The binder in this design run lay across a largely hydrophobic surface of a ChrR-like cupin domain-containing protein from Colletotrichum. That surface combined an exposed strand near the target's N-terminus with a later strand and the helix following it. All structures and effects on binding here come from modeling, and none has been tested experimentally.

Target sequence: MPLAPKVWIKLVKLSPETGSYTVIVRAEKGGVLPRHRHIESAEIYVIRGDGKHPQTGHFAQGDYVSERKGAVHDPLVFEDEVEMFMMSNGPSAFIDDEGRDLFLMDVPMLQHLADSTSEATCLCEDLNIS

Starting design, a 71-residue minibinder: SPIEPFAVGVRITEVRGGVPRTSTDVLIIWARSEREARRILEEILEEVREKLGEEGSAEVLKMIRLRPLNR

Predicted starting complex, target first:
Amino acid sequence: MPLAPKVWIKLVKLSPETGSYTVIVRAEKGGVLPRHRHIESAEIYVIRGDGKHPQTGHFAQGDYVSERKGAVHDPLVFEDEVEMFMMSNGPSAFIDDEGRDLFLMDVPMLQHLADSTSEATCLCEDLNIS
Amino acid sequence: SPIEPFAVGVRITEVRGGVPRTSTDVLIIWARSEREARRILEEILEEVREKLGEEGSAEVLKMIRLRPLNR
Repeated sequence: MPLAPKVWIKLVKLSPETGSYTVIVRAEKGGVLPRHRHIESAEIYVIRGDGKHPQTGHFAQGDYVSERKGAVHDPLVFEDEVEMFMMSNGPSAFIDDEGRDLFLMDVPMLQHLADSTSEATCLCEDLNIS
Repeated sequence: SPIEPFAVGVRITEVRGGVPRTSTDVLIIWARSEREARRILEEILEEVREKLGEEGSAEVLKMIRLRPLNR
């Protein structure tokens, strides 16, 4: 099977105290962001590219998208490469087509994935001066 | 076996104009087993390392199998 188009999630800031996190999402052409529910609100700025948002229609570079607490999104298929800045005020629950919970994306999960016993990087995006 | 989501953290170092920049990136890989997920990841990382060149790097930090939330 050929490799599927990827959706990369760059960690910018994780805030364990509030449960919020900031990421830059880079989706390859044809990439899919699965159906999900925002437990808390999220704020999104389109850095480059364009696409179709299930609830608000077409979006393009420079657009600002605000997702309300509890918003549920149908899968987002990126027709072109897109880069988006997203600040999420809490977890995102990814769900299947039948509405069953698949997994939760939240600060504990992202911290665990970024953690290394030898890593010196600050997890809250307070980069060390080197 | 059914396809399951595996979350992967990757440390990527890119060098542009002699200046290294490091980030932590996350991917979700759908696979029938951890072994399959790691094979797919190796293919992805080969592609990434080719684009980064000799001065850059990509290092796997962690891979976890995600479980259904309400099961």

The binder's second strand paired with the target, with backbone hydrogen bonds from Thr24 to target Leu11 and from Val26 to target Ile9. Around this seam, binder side chains gathered on target Trp8, Phe103 and Leu113. Each variant changed binder residues in the incumbent, the best design so far, which was initially the starting design.

## Variant 1

T24M/E47Q/V48F decreased predicted affinity. Met24 preserved the backbone bond to target Leu11, and Phe48 met target Trp8 as valine had. On the binder's helix, however, neutral Gln47 gave up glutamate's salt bridge to target Lys6, while Glu43 and Ile44 left target Leu3. A looser helix may explain the decline.

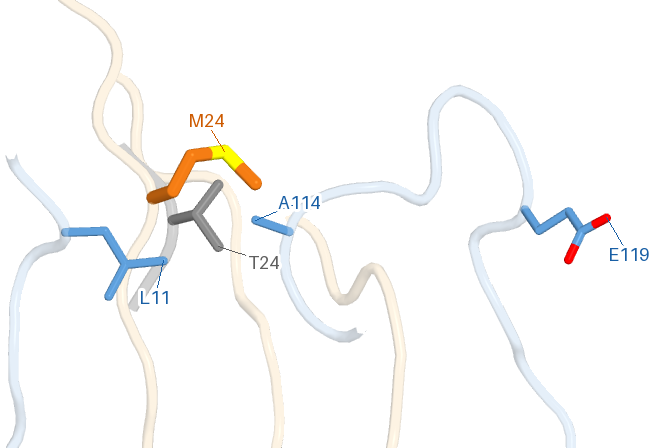
T24M beside target Leu11, Ala114 and Glu119, with the old side chain gray, the new one orange and target residues blue. Throughout, dashed lines are the polar contacts of just the one model drawn; a bond that most other predictions lack is treated as absent in the text.

## Variant 2

G9Q/R11K was a much poorer predicted binder. Both first-strand positions had only grazed the target. Gln9 added a hydrogen bond to the backbone of target Leu113 and Lys11 made no stable contact, but the binder shifted and Thr24 lost its pairing with target Leu11. Fitting a side chain where glycine had none may have displaced the strands.

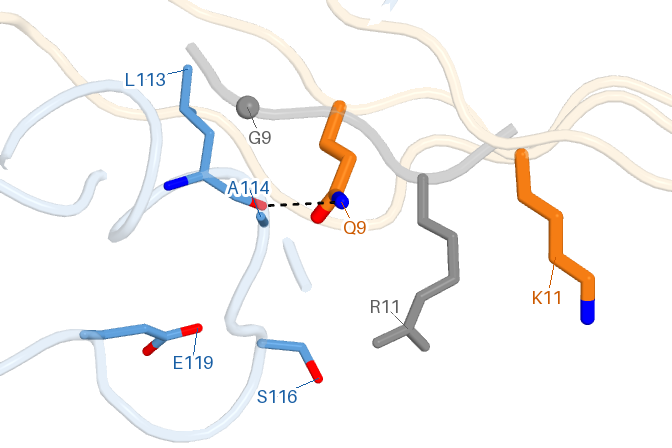
G9Q/R11K with target Leu113, Ala114, Ser116 and Glu119.

## Variant 3

L27I/K62L was predicted to bind far worse. Leu27 had rested on target Trp8, while third-strand Lys62 had lain against target His112 and Leu113 and bonded to the backbone of Asp115. A leucine side chain cannot make that bond, but the variant could not be placed reliably, so the cause remained uncertain.

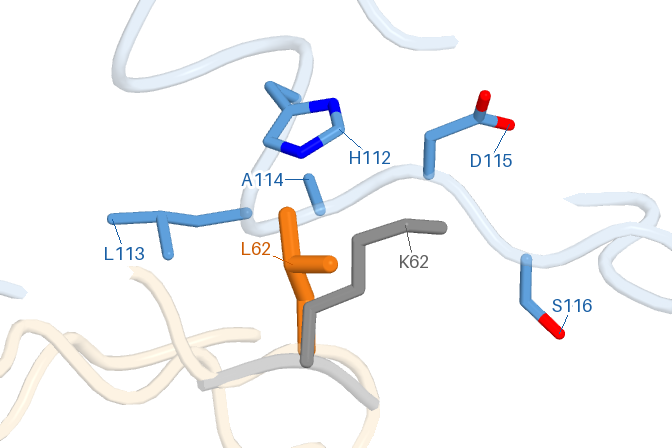
K62L, overlaid on the earlier design's pose, with target residues His112 through Ser116.

## Variant 4

V8L/T24D/R71K underperformed in silico. Leu8, like valine, only brushed target Leu113, and Lys71 left target Arg100 at the binder's C-terminus. Asp24 kept the backbone bond to target Leu11 but no longer nestled against it, and Lys62 lost its bond to target Asp115. A short, charged side chain may be an awkward neighbor for target Leu11 and Ala114.

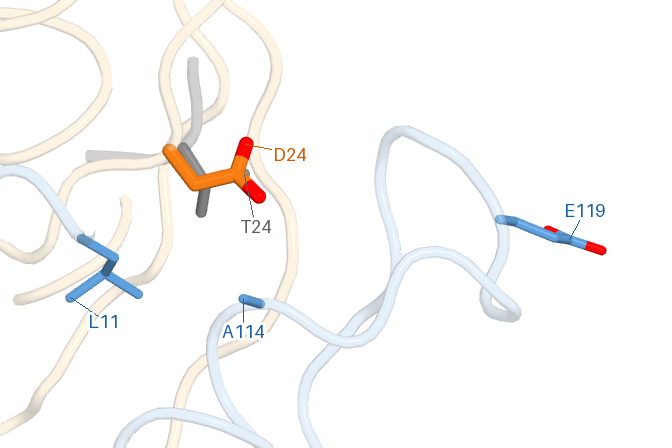
T24D near target Leu11, Ala114 and Glu119.

## Variant 5

Predicted affinity fell sharply with E47D/L66F/L69A. The shorter Asp47 lost the salt bridge to target Lys6. Phe66 spread beyond leucine's partners, target Phe103 and Met109, to Phe94, Leu104 and Met105. Loop residue Ala69 lost target Phe103 but formed a backbone bond with Leu102. The binder moved and Thr24 unpaired from target Leu11, suggesting that the added contacts came at the seam's expense.

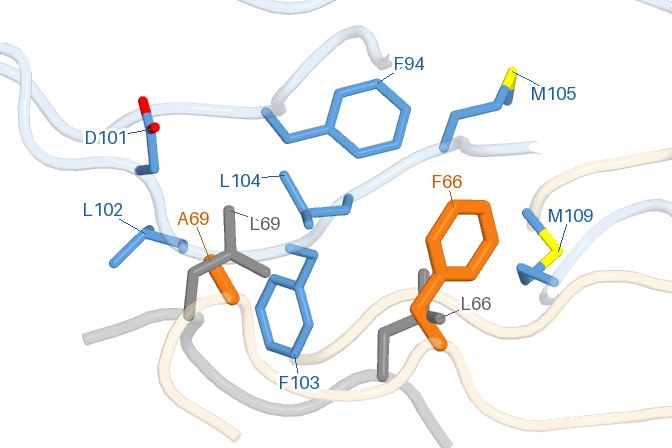
L66F/L69A among target Phe94, Asp101 through Met105, and Met109.

## Variant 6

V26M/W30L/N70H was predicted to impair binding severely. Met26 remained bonded to target Ile9 but lost valine's contact with Leu11. Leu30 traded target Leu102 for Leu3, and His70 lost a marginal contact with target Asp101. The binder shifted, breaking the Thr24 backbone bond. Methionine may be too long for the space between target Leu11 and Leu113.

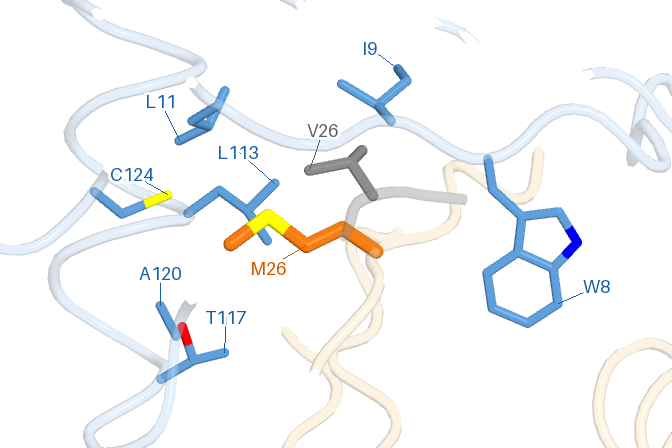
V26M with nearby target residues including Ile9, Leu11 and Leu113.

## Variant 7

K62L/N70R greatly decreased predicted affinity. Asn70 had scarcely reached target Asp101, and Arg70 found no lasting partner. Leu62 touched target Leu113 and Ser116 but gave up His112 and the Asp115 hydrogen bond, while Leu61 left target Ala114 as the binder moved. Lysine probably suits this spot because its hydrocarbon stem can lie along the helix while its amine reaches a backbone carbonyl.

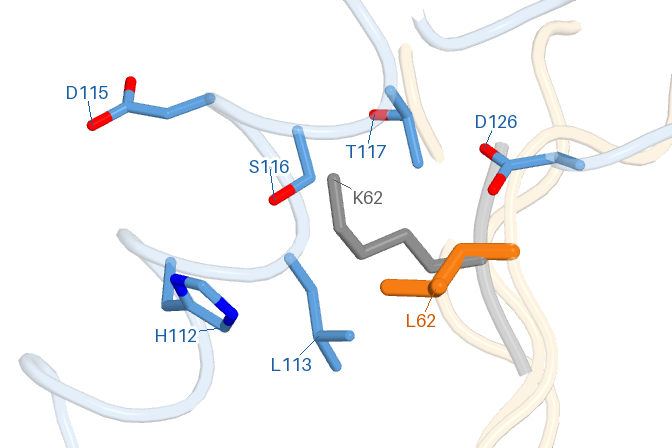
K62L near target His112, Leu113, Asp115 and Ser116.

## Variant 8

V26F/I44M fell far short of the incumbent in silico. Phe26 retained valine's partners and reached target Thr117, while Met44, on the helix, exchanged target Leu3 for Pro5. Even with a new salt bridge from Asp25 to target Lys10, the shifted binder lost the pairing of Thr24 with target Leu11. Once again, bulk at position 26 may have pried the seam open.

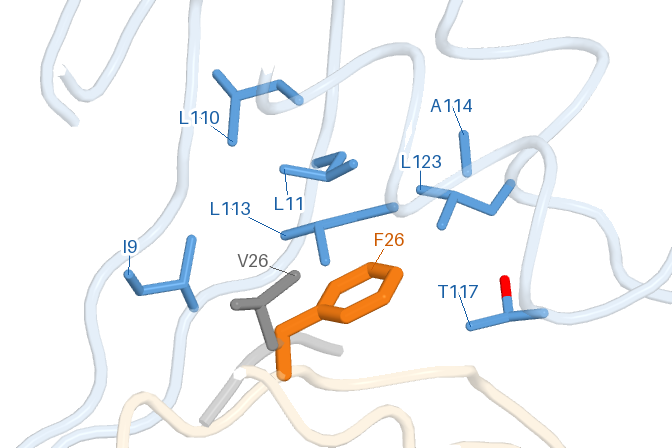
V26F among target residues including Ile9, Leu11, Leu113 and Thr117.

## Variant 9

A7W/K62I/R71L was predicted to bind much worse. First-strand Ala7 had sat against target Leu113, whereas Trp7 reached Ile9, Phe94, Phe103, Met105 and Met109. The binder moved, pulling its Pro5 and Ile28 off target Phe103, perhaps to accommodate the indole. Ile62 also lacked lysine's hydrogen bond, and Leu71 left target Arg100, so tryptophan could not be blamed alone.

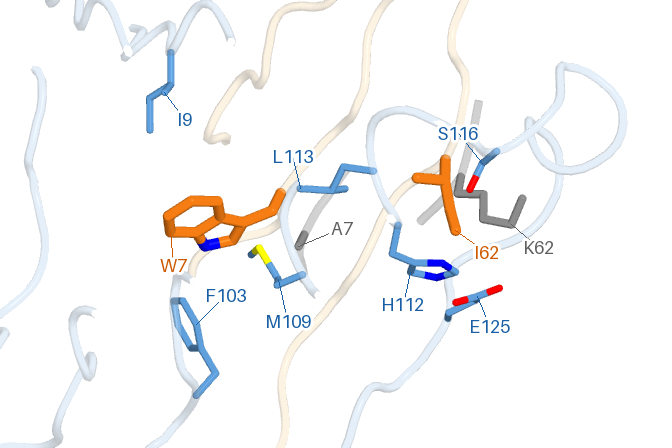
K62I and A7W with target residues including Ile9, Phe103, Met109, His112 and Leu113.

## Variant 10

L27F/I44D was a poorer predicted binder. Phe27 stayed on target Trp8, but Asp44 abandoned isoleucine's contacts with target Leu3, Lys6 and Trp8 and merely grazed Pro5. In the shifted complex, Val48 also left target Trp8 and Glu47 lost its salt bridge. A carboxylate on this greasy face likely weakened the helix's hold.

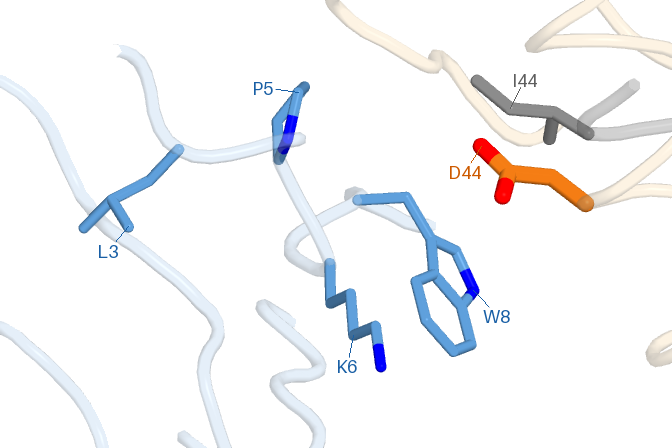
I44D facing target Leu3, Pro5, Lys6 and Trp8.

## Variant 11

P5Y/D25E/I64V increased predicted affinity and became the incumbent. On the first strand, Tyr5 covered target Leu102 as well as Phe103. Glu25, longer than aspartate, kept target Trp8 and Lys10 and reached Arg26 for a salt bridge. The smaller Val64, on the third strand, left target His112, kept Leu113 and met Cys124, Glu125 and Asp126.

As the pose shifted, binder Phe6 also found target Leu127. Engaging the target's C-terminal tail plausibly helped, though no single change could be credited.

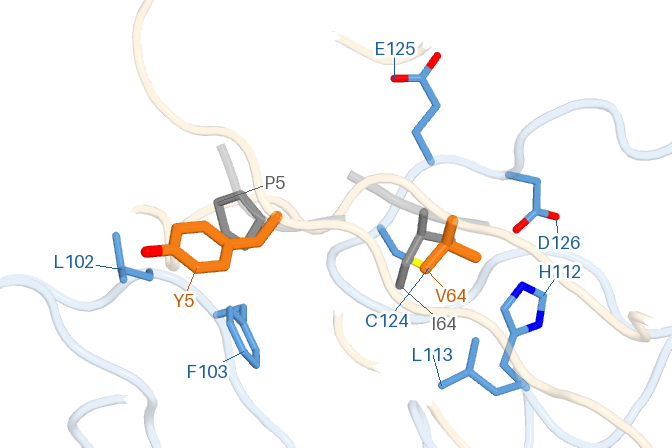
I64V and P5Y with target Leu102, Phe103, His112, Leu113 and Cys124 through Asp126.

## Variant 12

V48A/P68L outperformed the new incumbent in silico and replaced it, keeping the previous changes. Loop residue Leu68 settled against target Leu102, which proline had only skimmed. Ala48 still touched target Trp8, now joined by binder Val10 and Ile12, and Lys62 gained a hydrogen bond to the backbone of target His112. The smaller helix residue may have let the binder close around Trp8, though better coverage of Leu102 could equally have helped.

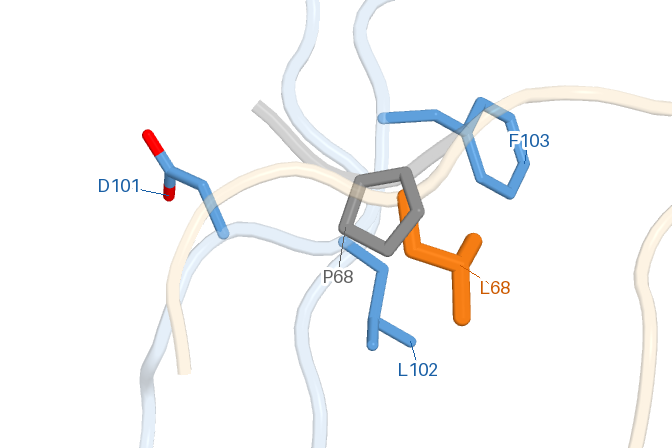
P68L beside target Asp101, Leu102 and Phe103.

## Variant 13

E34L/R65W left predicted affinity essentially unchanged, and the incumbent stayed. Both positions, on the helix and third strand respectively, touched target Leu127 before and after. Trp65 lost arginine's salt bridge to target Glu125 but preserved the backbone bond to it. Strand pairing may matter more here than charge, or extra hydrophobic contact may have offset the loss.

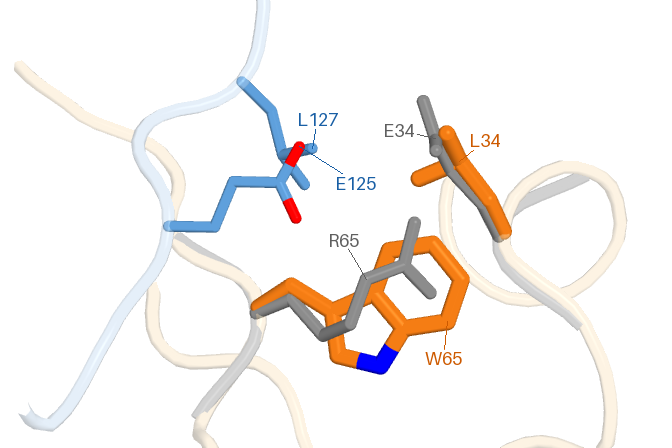
R65W and E34L with target Glu125 and Leu127.

## Variant 14

Y5L/I28L/R67A was predicted to impair binding. Leu5 and Leu28 both kept target Phe103, but lost Leu102 and Met105 respectively. Loop residue Ala67 maintained the backbone bond to target Leu123 while giving up arginine's contacts with Cys124 and Glu125. Each change covered less of the target, which probably added up to the decline.

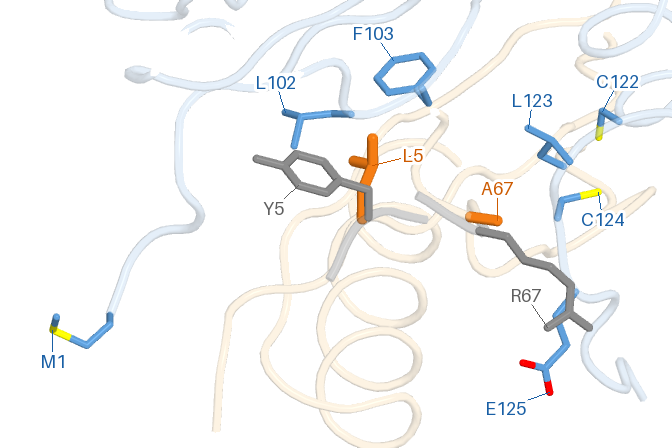
R67A and Y5L with target residues including Leu102, Phe103 and Cys122 through Glu125.

## Variant 15

With F6M/R38E/L66M, predicted affinity decreased. Met6 lost phenylalanine's contact with target Leu127, and Glu38 on the helix lost arginine's hydrogen bond to the backbone of target Asn128. Met66 kept target Phe103 but not Met109. Binder Glu34 and Val60 also let go of the tail, suggesting that a weaker grip there contributed.

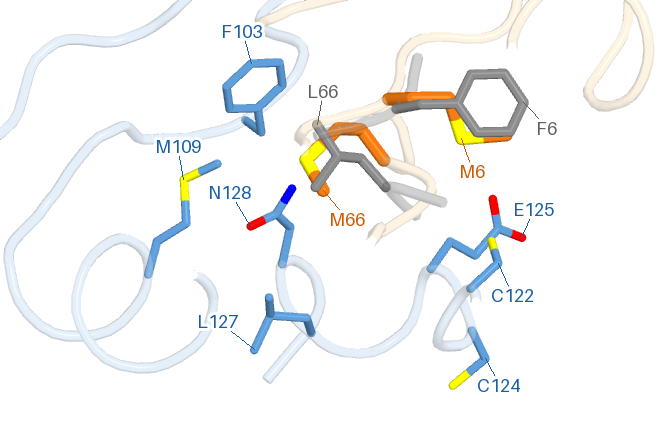
L66M and F6M with target residues including Phe103, Met109, Leu127 and Asn128.

## Variant 16

I12L/T24K/L68M was predicted to bind about as well as the incumbent, which was retained. Leu12 still met target Trp8, and Met68 still met target Leu102. Lys24 lost threonine's packing against target Leu11 but kept the backbone pairing and added a hydrogen bond to the backbone of Ala114. That bond, which aspartate had not made here, may have compensated.

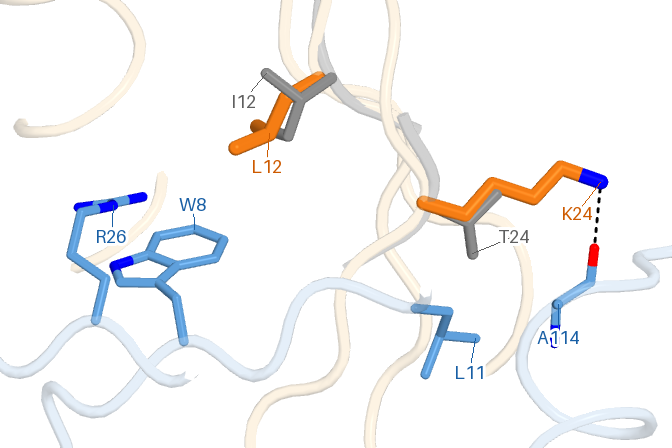
T24K and I12L with target Trp8, Leu11, Arg26 and Ala114.

## Variant 17

A7V/V26T/L27G underperformed badly in silico. The model gave no trustworthy placement, leaving only the old contacts to reason from. Val7 added bulk where alanine had met target Leu113, Thr26 brought a hydroxyl between target Leu11 and Leu113, and Gly27 removed a side chain from target Trp8. Glycine also tends to destabilize strands, so any of these could have contributed.

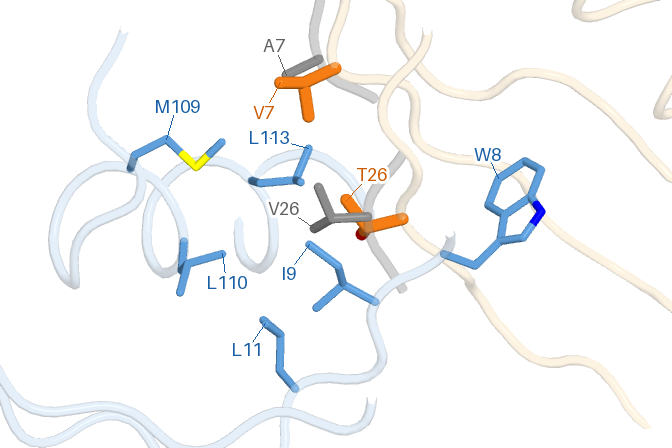
V26T and A7V with target residues including Trp8, Ile9, Leu11 and Leu113.

## What this target wants

The best design was variant 12, carrying P5Y/D25E/V48A/I64V/P68L. It had a confidently modeled interface and was predicted to bind far better than the starting design.

Final sequence: SPIEYFAVGVRITEVRGGVPRTSTEVLIIWARSEREARRILEEILEEAREKLGEEGSAEVLKMVRLRLLNR

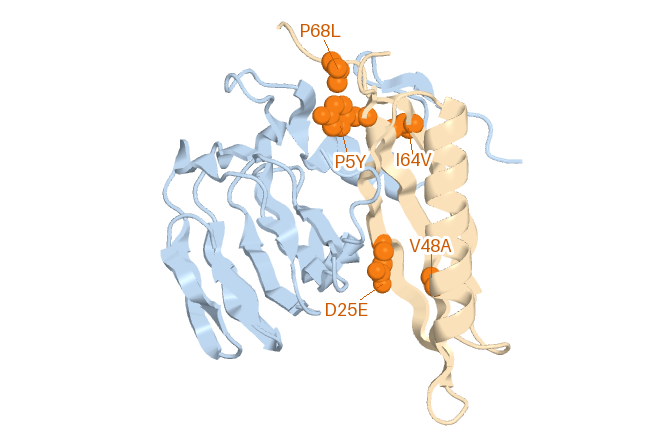
The final complex, with the target pale blue, the binder pale orange and side chains that differ from the start as orange spheres.

The predictions favor backbone pairing on two fronts: binder positions 24 and 26 with target Leu11 and Ile9, and positions 63, 65 and 67 with target Leu127, Glu125 and Leu123. Phe6 and Arg38 helped hold that tail.

Because changes came in groups, side-chain preferences are inferences. Near target Leu113, the models favor compact residues, Ala7, Val26 and Val64, alongside Lys62 with its hydrogen-bonding tip. Around target Trp8, they favor hydrophobic Leu27 and Ile44, a small Ala48, and Glu25 reaching toward target Arg26. The patch formed by target Leu102, Phe103, Met105 and Met109 suited nonpolar cover from Tyr5, Ile28, Leu66 and Leu68. Positions 12, 24, 34, 65 and 68 tolerated some substitutions.

The predictions argue against bulk at positions 7, 9 and 26, an aliphatic replacement for Lys62, and aspartate at 24 or 44. Above all, they disfavor added contacts that come with a break in the pairing to target Leu11.